The target is a bacterial DUF305 domain-containing protein, or possibly one domain of it. The site lies across several helices and two loop segments, one of them at the C-terminus, and the binder is a 121-residue nanobody.

Target sequence: MNTRIAPILTLALAMSAIGSAQAQTAQTQPATDCSANALHAIVEQGNMMAADQKTSGDVDHDAMMMMAAHNKAASDLAEFEMRCGKSQKAKDAAKQAYDSNREQMTMLQKLLETGP

Starting nanobody: QVQLVESGGGSVQAGGSLRLSCAASGYTDGILQRAWFRQAPGKGDERVAVIYAGNGDTNYADSVKGRFTISQDNAKNTVYLQMNSLKPEDTALYYCASVTFLGGGSFEENWGQGTQVTVSS

A model of the two together, with the target as the first chain:
Amino acid sequence: MNTRIAPILTLALAMSAIGSAQAQTAQTQPATDCSANALHAIVEQGNMMAADQKTSGDVDHDAMMMMAAHNKAASDLAEFEMRCGKSQKAKDAAKQAYDSNREQMTMLQKLLETGP
Amino acid sequence: QVQLVESGGGSVQAGGSLRLSCAASGYTDGILQRAWFRQAPGKGDERVAVIYAGNGDTNYADSVKGRFTISQDNAKNTVYLQMNSLKPEDTALYYCASVTFLGGGSFEENWGQGTQVTVSS
């Protein structure tokens, strides 16, 4: 049986543990990494989270969980652009995407909370 | 993070009954649903029952409908699976799961380690 370690993956995404060896006790530092590697890591995290979903025999449940993983990655990319971007037009577009993704996550939460 | 611990598994003859328990601890306020899955040898995972936190509704796999009942005791953060009229094909590792909303657009699935159920002819 697999144990889902989403919190561990979330901590790995924060990536602050490597840059701050002295502050490793439960502390998470916001990442300020604007590198191409940091950008690609967000997409890889979302792909891994979606691929790690067990199939439950309920296609509605499975699809909703996979949509949630990809939507999270899209939100993280939008946040990356808002923090690291150089173009105000692109940053504005990222904010719109972020807000839309938050609305979608709210709808997914309700579906997962009450059933389809 | 939510920690899930199952108990109540064992061996029983066909036609018998067992009741499984799954206690949750840790961050339980965001739990959206709780479920029982099973994995028979050489087969994939099957969600046999789910209970939704938002409305208390339940759903069952066709293979167990009418024989299994999921229930919860919110004061104990525990869900149960009552399994009646057990058949040899119900033999599997049974484990519980939760889907939890973490905020910030994140959801998490958590899984227990499982408890073995063996149904003999």

Nothing here has been measured: the structures and the effects on binding all come from a structure prediction model. Numbering runs sequentially along each chain, not by an antibody scheme. Substitutions are always in the nanobody, and the residues they touch are the target's. Each mutant is built on, and compared with, the baseline, the best design so far.

We begin in CDR2 with Y to E at position 52 and N to R at 55. Y52 lies against target E113, T114 and G115, while N55 rests on T114 and hydrogen-bonds to its backbone. Predicted affinity is much lower, and the model cannot place the nanobody reliably. Swapping a ring for a carboxylate beside target E113 could cost packing and add repulsion, though R55 may share the blame.

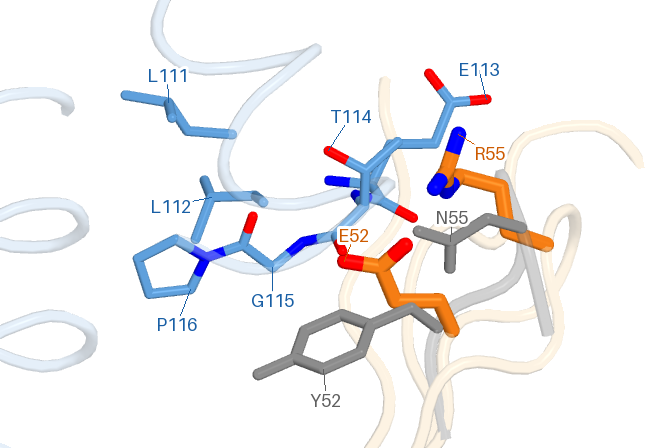
Y to E at 52 and N to R at 55, overlaid on the baseline pose near target L111 to P116, with old side chains gray, new ones orange and target residues blue. Throughout, dashed lines are the polar contacts of just the one model drawn; a bond that most other predictions lack is treated as absent in the text.

The next mutant combines D to R at position 57 in CDR2 with F to L at 107 and E to K at 108 in CDR3. D57 grazes target T114 and E108 grazes A6, while F107 sits against target A68, M105, L108, Q109 and L112. Predicted affinity is higher, so this becomes the baseline. R57 hydrogen-bonds to the backbone of target T114, G115 and P116, L107 keeps only A68 and M105, and K108 brushes M65. Arginine's long reach to that backbone plausibly outweighs the lost packing, but the substitutions are not tested apart.

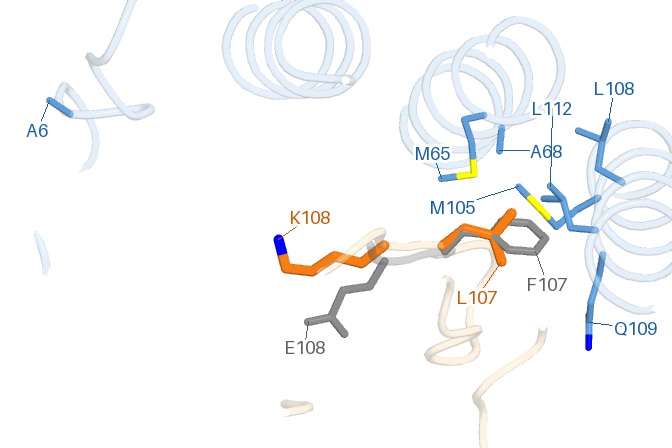
F to L at 107 and E to K at 108, with target A6, M65, A68, M105 and L112.

Now take Y to G at position 52 with S to F at 106. The tyrosine covers target E113 to G115, and the serine only skims K72. This pair gives a much lower predicted affinity and no dependable pose. Glycine leaves nothing to cover the target's tail, a likely cost that makes F106 hard to judge.

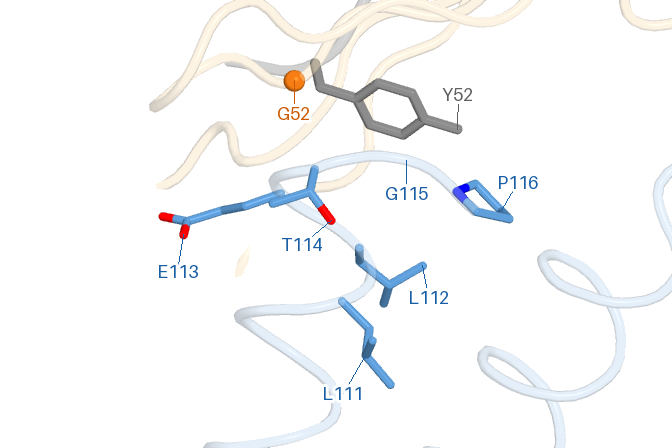
Y to G at 52, beside target L111 to P116.

Another mutant carries Q to N at position 33 in CDR1, G to I at 105 and L to I at 107. Q33 hydrogen-bonds to the backbone of target L112, G105 lightly touches K72 and M105, and L107 leans on A68 and M105. Predicted affinity comes out far lower, with no convincing complex to inspect. Asparagine may be too short for the hydrogen bond, and two β-branched residues may strain CDR3.

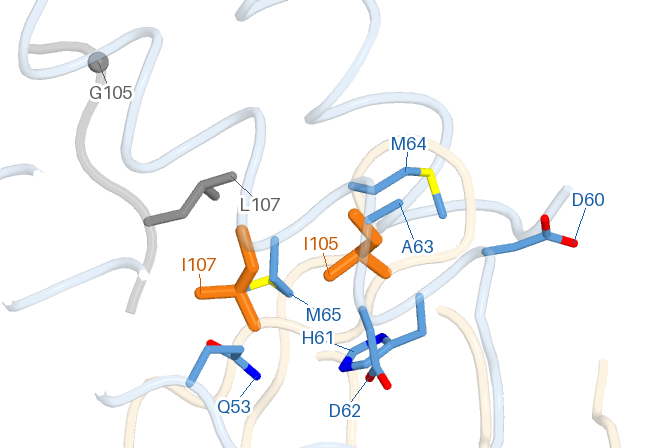
L to I at 107 and G to I at 105, overlaid on the baseline pose, with target Q53 and D60 to M65.

Y to N at position 52 comes with G to W at 105 and S to W at 106. Y52 rests on the target's tail, whereas G105 and S106 just reach target K72. The mutant is far lower in predicted affinity, and its placement is uncertain. Asparagine offers little of the ring's surface, and adjacent tryptophans may be hard to accommodate.

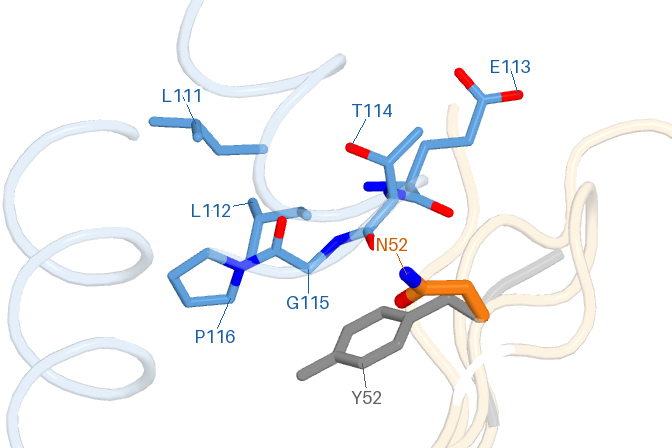
Y to N at 52, overlaid on the baseline pose near target L111 to P116.

Next are Y to I at position 52 and G to Y at 105, replacing the ring on target E113 to G115 and the glycine near K72 and M105. Predicted affinity is again much lower. The nanobody shifts: I52 meets target H61, Y105 lies on M105 and hydrogen-bonds to T106, and the binder's Q33 loses its bond to target L112. The new contacts apparently cannot make up for the original fit.

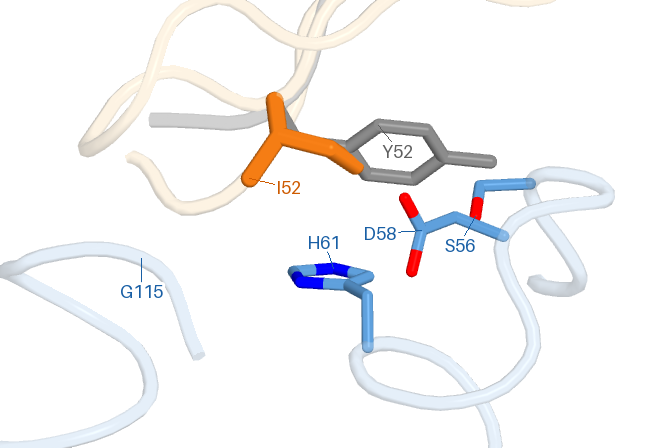
Y to I at 52, with the baseline overlaid on the mutant's pose, among target S56, D58, H61 and G115.

The following mutant has A to N at position 53, G to D at 104 and S to Y at 106. A53 grazes target E113, G104 makes a backbone hydrogen bond to K72, and S106 skims that same lysine. Here predicted affinity is higher, and all three are carried forward. N53 remains peripheral, but D104 keeps the backbone bond and adds a salt bridge to target K72, despite E79 nearby, while Y106 settles on M49. Charge pairing and a ring on methionine are both reasonable sources of the gain.

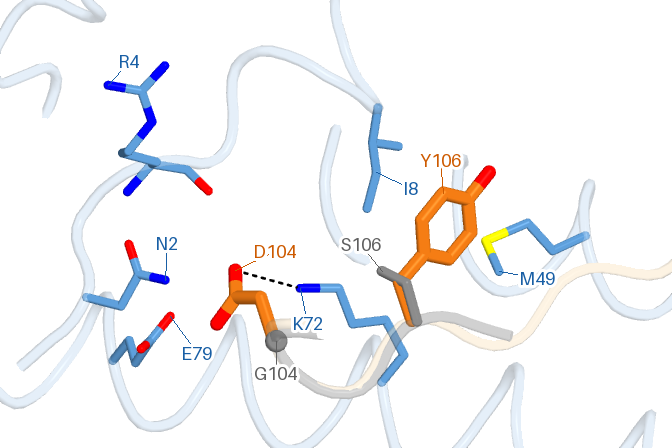
G to D at 104 and S to Y at 106, with target M49, K72 and E79.

Y to L at position 52 is paired with L to G at 107. The old side chains contact target E113 to G115, and A68 and M105, respectively. The result is lower predicted affinity. The nanobody binds differently in the model, with L52 on target D58 and H61 and the G107 backbone bonded to Q53. Changing two separate packing points probably leaves too little to hold the earlier orientation.

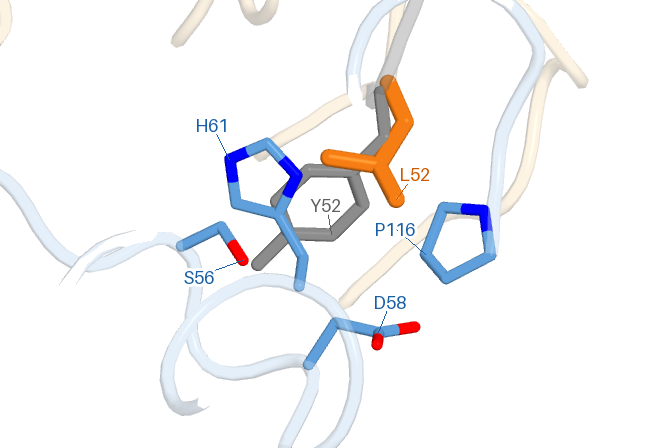
Y to L at 52, with the baseline overlaid on the mutant's pose, among target S56, D58, H61 and P116.

Then come Y to D at position 52, G to S at 105 and L to M at 107. Y52 covers the target's tail, G105 brushes target K72 and M105, and L107 contacts A68 and M105. Predicted affinity is far lower, and no trustworthy pose emerges. A short acid seems a poor stand-in for the ring beside target E113, although the CDR3 substitutions could also matter.

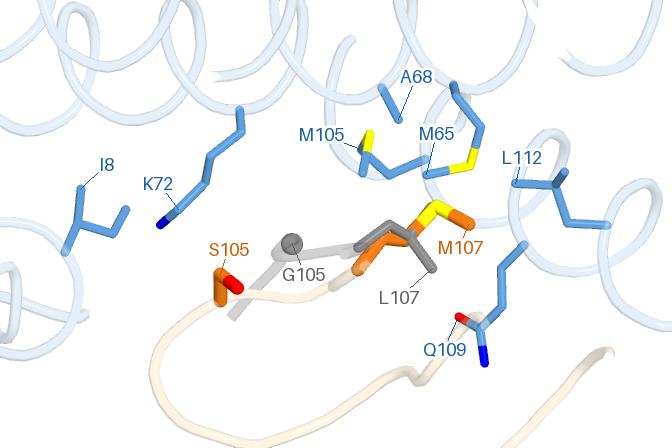
L to M at 107 and G to S at 105, overlaid on the baseline pose near target M65, A68, K72 and M105.

Consider L to Y at position 32, N to L at 55 and G to S at 105. L32 sits on target Q109, L112 and E113, N55 bonds to the T114 backbone, and G105 grazes K72 and M105. Together they leave predicted affinity much lower. Y32 loses target L112, L55 touches T114 without a hydrogen bond, and S105 meets M105 while the binder's D104 loses its hold on target K72. Those missing polar links are a likely cost.

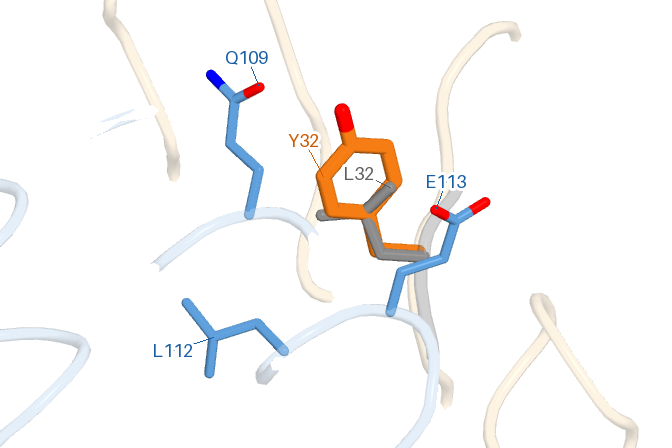
L to Y at 32, with target Q109, L112 and E113.

Y to F at position 52 accompanies E to L at 109. Y52 lies along target E113 to G115, and E109 hydrogen-bonds to Q53 and H61. Predicted affinity is lower for this mutant. F52 preserves the tyrosine's contacts, whereas L109 merely brushes target D52, Q53, K54 and M65. That points toward the glutamate's lost hydrogen bonds, without ruling out a role for the tyrosine hydroxyl.

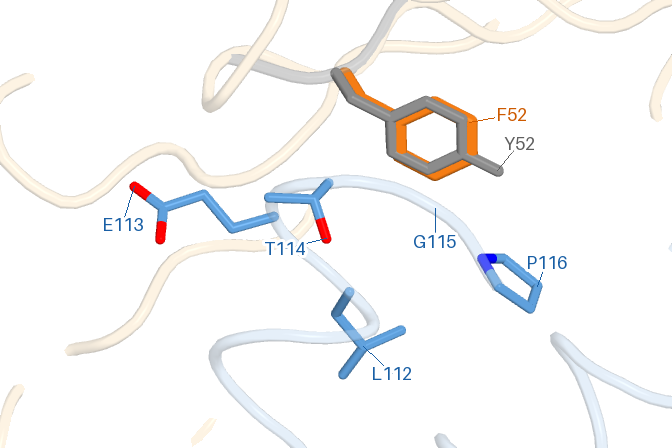
Y to F at 52, beside target L112 to P116.

Within CDR3 we have F to L at position 101 and L back to F at 107. F101 rests on target Q109, and L107 on A68 and M105. This time predicted affinity is higher, making it the new baseline. L101 hardly reaches target Q109, but F107 spans M65, A68, M105, Q109 and L112. Its neighbor Y106 also gains packing on target Q45 and G46 and a bond to the G46 backbone. The ring at 107 seems to fill this largely hydrophobic patch better than leucine, though L101 may help the loop settle.

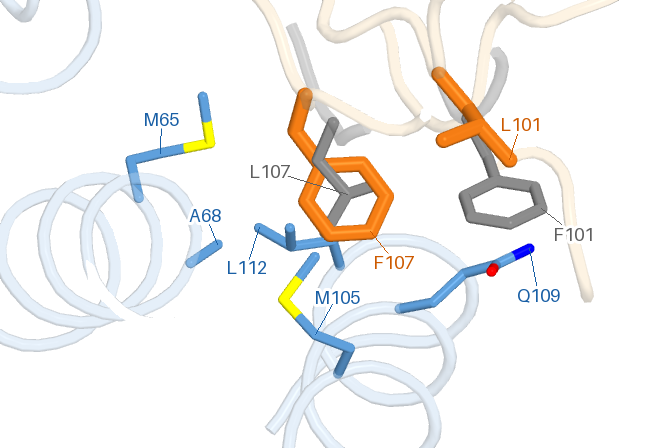
L to F at 107 and F to L at 101, with target M65, A68, M105, Q109 and L112.

The next set is N to G at position 55, L to E at 101 and D to E at 104. N55 holds target T114, L101 grazes Q109, and D104 now hydrogen-bonds to Q45 and, through its backbone, to K72. The model returns a lower predicted affinity. G55 has no lasting contact, both glutamates touch only lightly, and the binder's Y106 slips off target Q45 and G46. Keeping the charge at 104 may not be enough when the length changes.

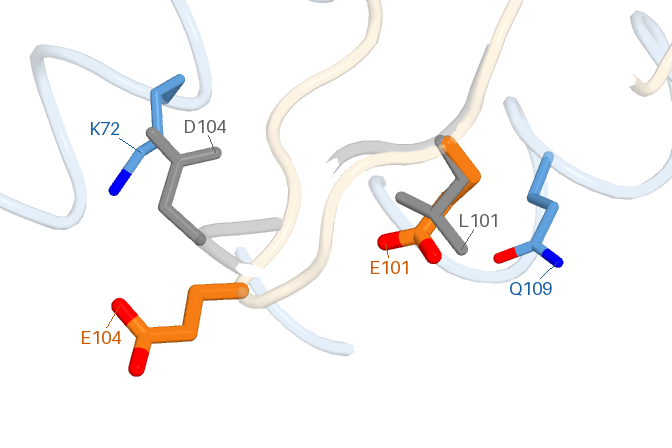
D to E at 104 and L to E at 101, with the baseline overlaid on the mutant's pose, near target K72 and Q109.

N to Y at position 55 is combined with Y to Q at 106. N55 bonds to the target T114 backbone, while Y106 lies across Q45, G46, M49, A69 and K72. Predicted affinity is far lower. Y55 touches target T114 without the hydrogen bond, and Q106 retains only K72. Glutamine presumably cannot match the ring's broad, flat coverage of the helices.

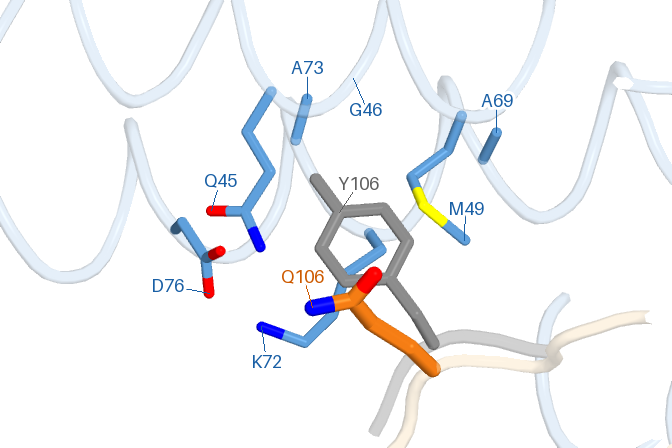
Y to Q at 106, with target Q45, G46, M49, A69 and K72.

Another pair is K to R at position 108 and E to D at 109. K108 lies on target M49, and E109 bonds to Q53 and H61. Although both charges are preserved, predicted affinity is lower. R108 only skims target M49 and M65, while D109 keeps H61, loses Q53 and sits close to the like-charged D62. The binder's framework residue R47 also loses its backbone bond to target S56. Side-chain reach and shape appear to matter here.

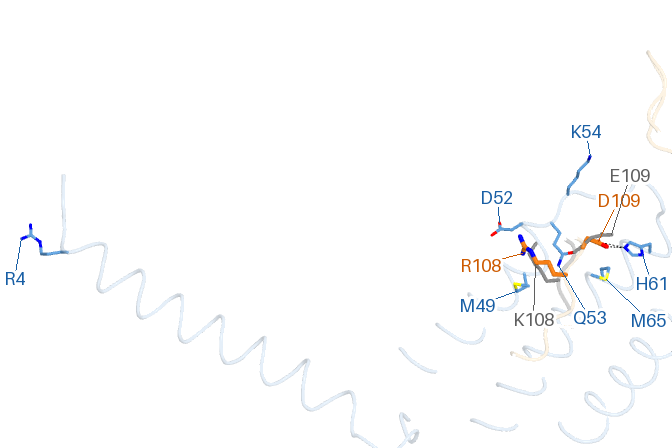
E to D at 109 and K to R at 108, with target M49, Q53, H61 and M65.

Now F to D at position 107 goes with K to L at 108. F107 fills the patch around target M65, A68 and L112, and K108 rests on M49. Much lower predicted affinity follows. D107 makes no persistent contact, while L108 spreads over target M49, A68 and A69. A carboxylate is ill suited to that greasy surface, and the leucine evidently does not compensate.

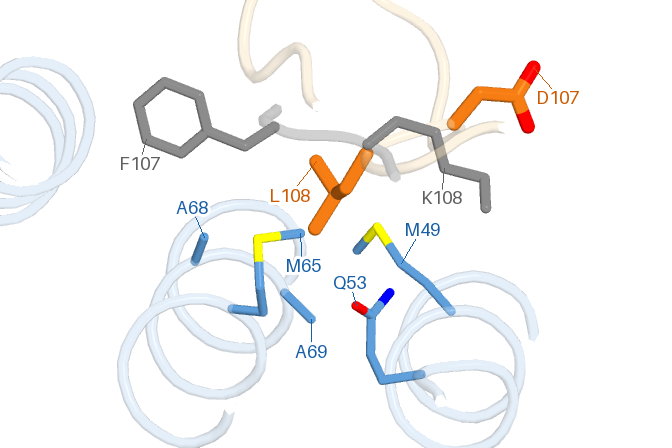
F to D at 107 and K to L at 108, with the baseline overlaid on the mutant's pose, near target M49, M65, A68 and A69.

R to L at position 57 comes with D to A at 104. R57 bonds to the backbone of target T114 and G115, and D104 to Q45 and K72. Predicted affinity ends up lower. L57 just grazes target T114, A104 grazes K72 and R102, and the binder's Y106 loses its bond to target G46. Neither new side chain can hydrogen-bond, which probably loosens both sides of the interface.

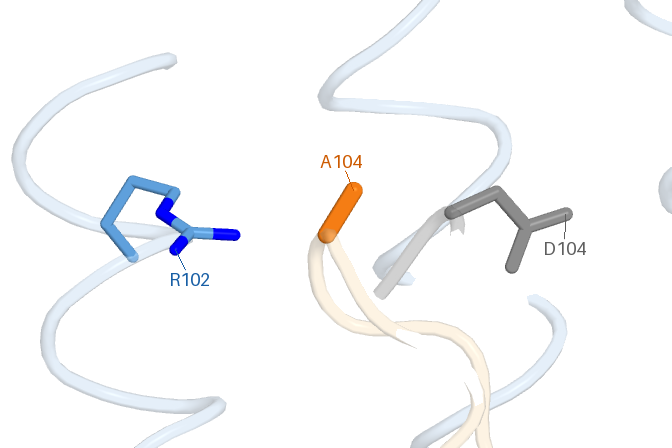
D to A at 104, with the baseline overlaid on the mutant's pose, near target R102.

Take V to L at position 99 and G to D at 105. V99 sits on target M65, and G105 brushes K72 and M105. This mutant has lower predicted affinity. L99 adds target L112, and D105 forms a salt bridge with K72, but close to the acidic D76. Meanwhile the binder's D104 and Y106 lose their bonds to target K72 and G46, suggesting that the new contacts disturb a better arrangement of the loop.

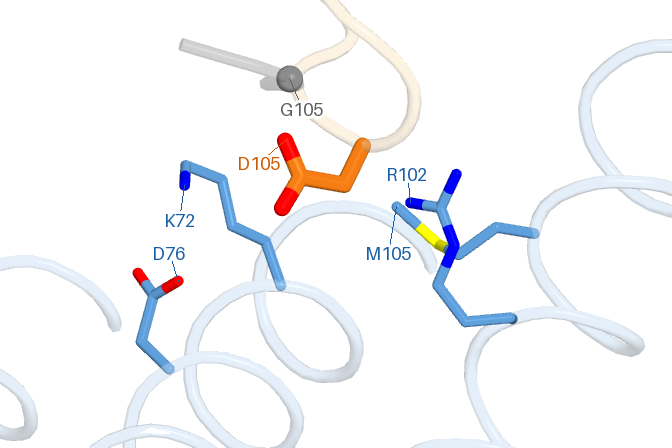
G to D at 105, with target K72, D76, R102 and M105.

The best design overall is therefore the baseline set by F to L at 101 and L to F at 107. It differs from the start by N53, R57, L101, D104, Y106 and K108. Its predicted affinity is much higher than the start's, and its interface is modelled with confidence.

Best design: QVQLVESGGGSVQAGGSLRLSCAASGYTDGILQRAWFRQAPGKGDERVAVIYNGNGRTNYADSVKGRFTISQDNAKNTVYLQMNSLKPEDTALYYCASVTLLGDGYFKENWGQGTQVTVSS

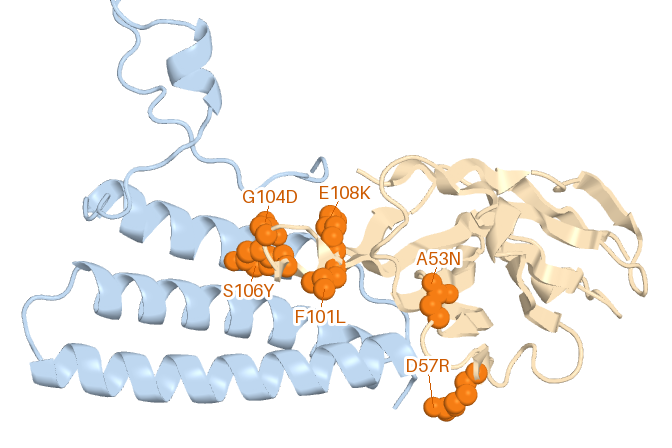
The whole complex, with the target pale blue, the nanobody pale orange and side chains that differ from the start as orange spheres.

The predictions favor a binder that grips the target's C-terminal tail while laying aromatic rings on its helices, though no substitution was tested alone. At the tail, they prefer tyrosine at binder position 52 for packing, with Q33, N55 and R57 hydrogen-bonding to the target backbone from L112 to G115. On the helices, they favor binder Y106 across target Q45, G46 and M49, and F107 in the patch formed by M65, A68, M105 and L112, with V99 and K108 resting on methionines alongside. Polar partners need the appropriate length: aspartate at binder 104 for target Q45 and K72, and glutamate at 109 for Q53 and H61. The binder's framework adds R47, pairing with target S56 and D58.

The predictions argue against small or acidic residues at binder 52 and 107, and against giving up hydrogen bonds for hydrophobic bulk at 55, 57 or 109. They also favor leaving glycine at 105, perhaps because its flexibility lets the neighboring CDR3 residues sit properly on the target.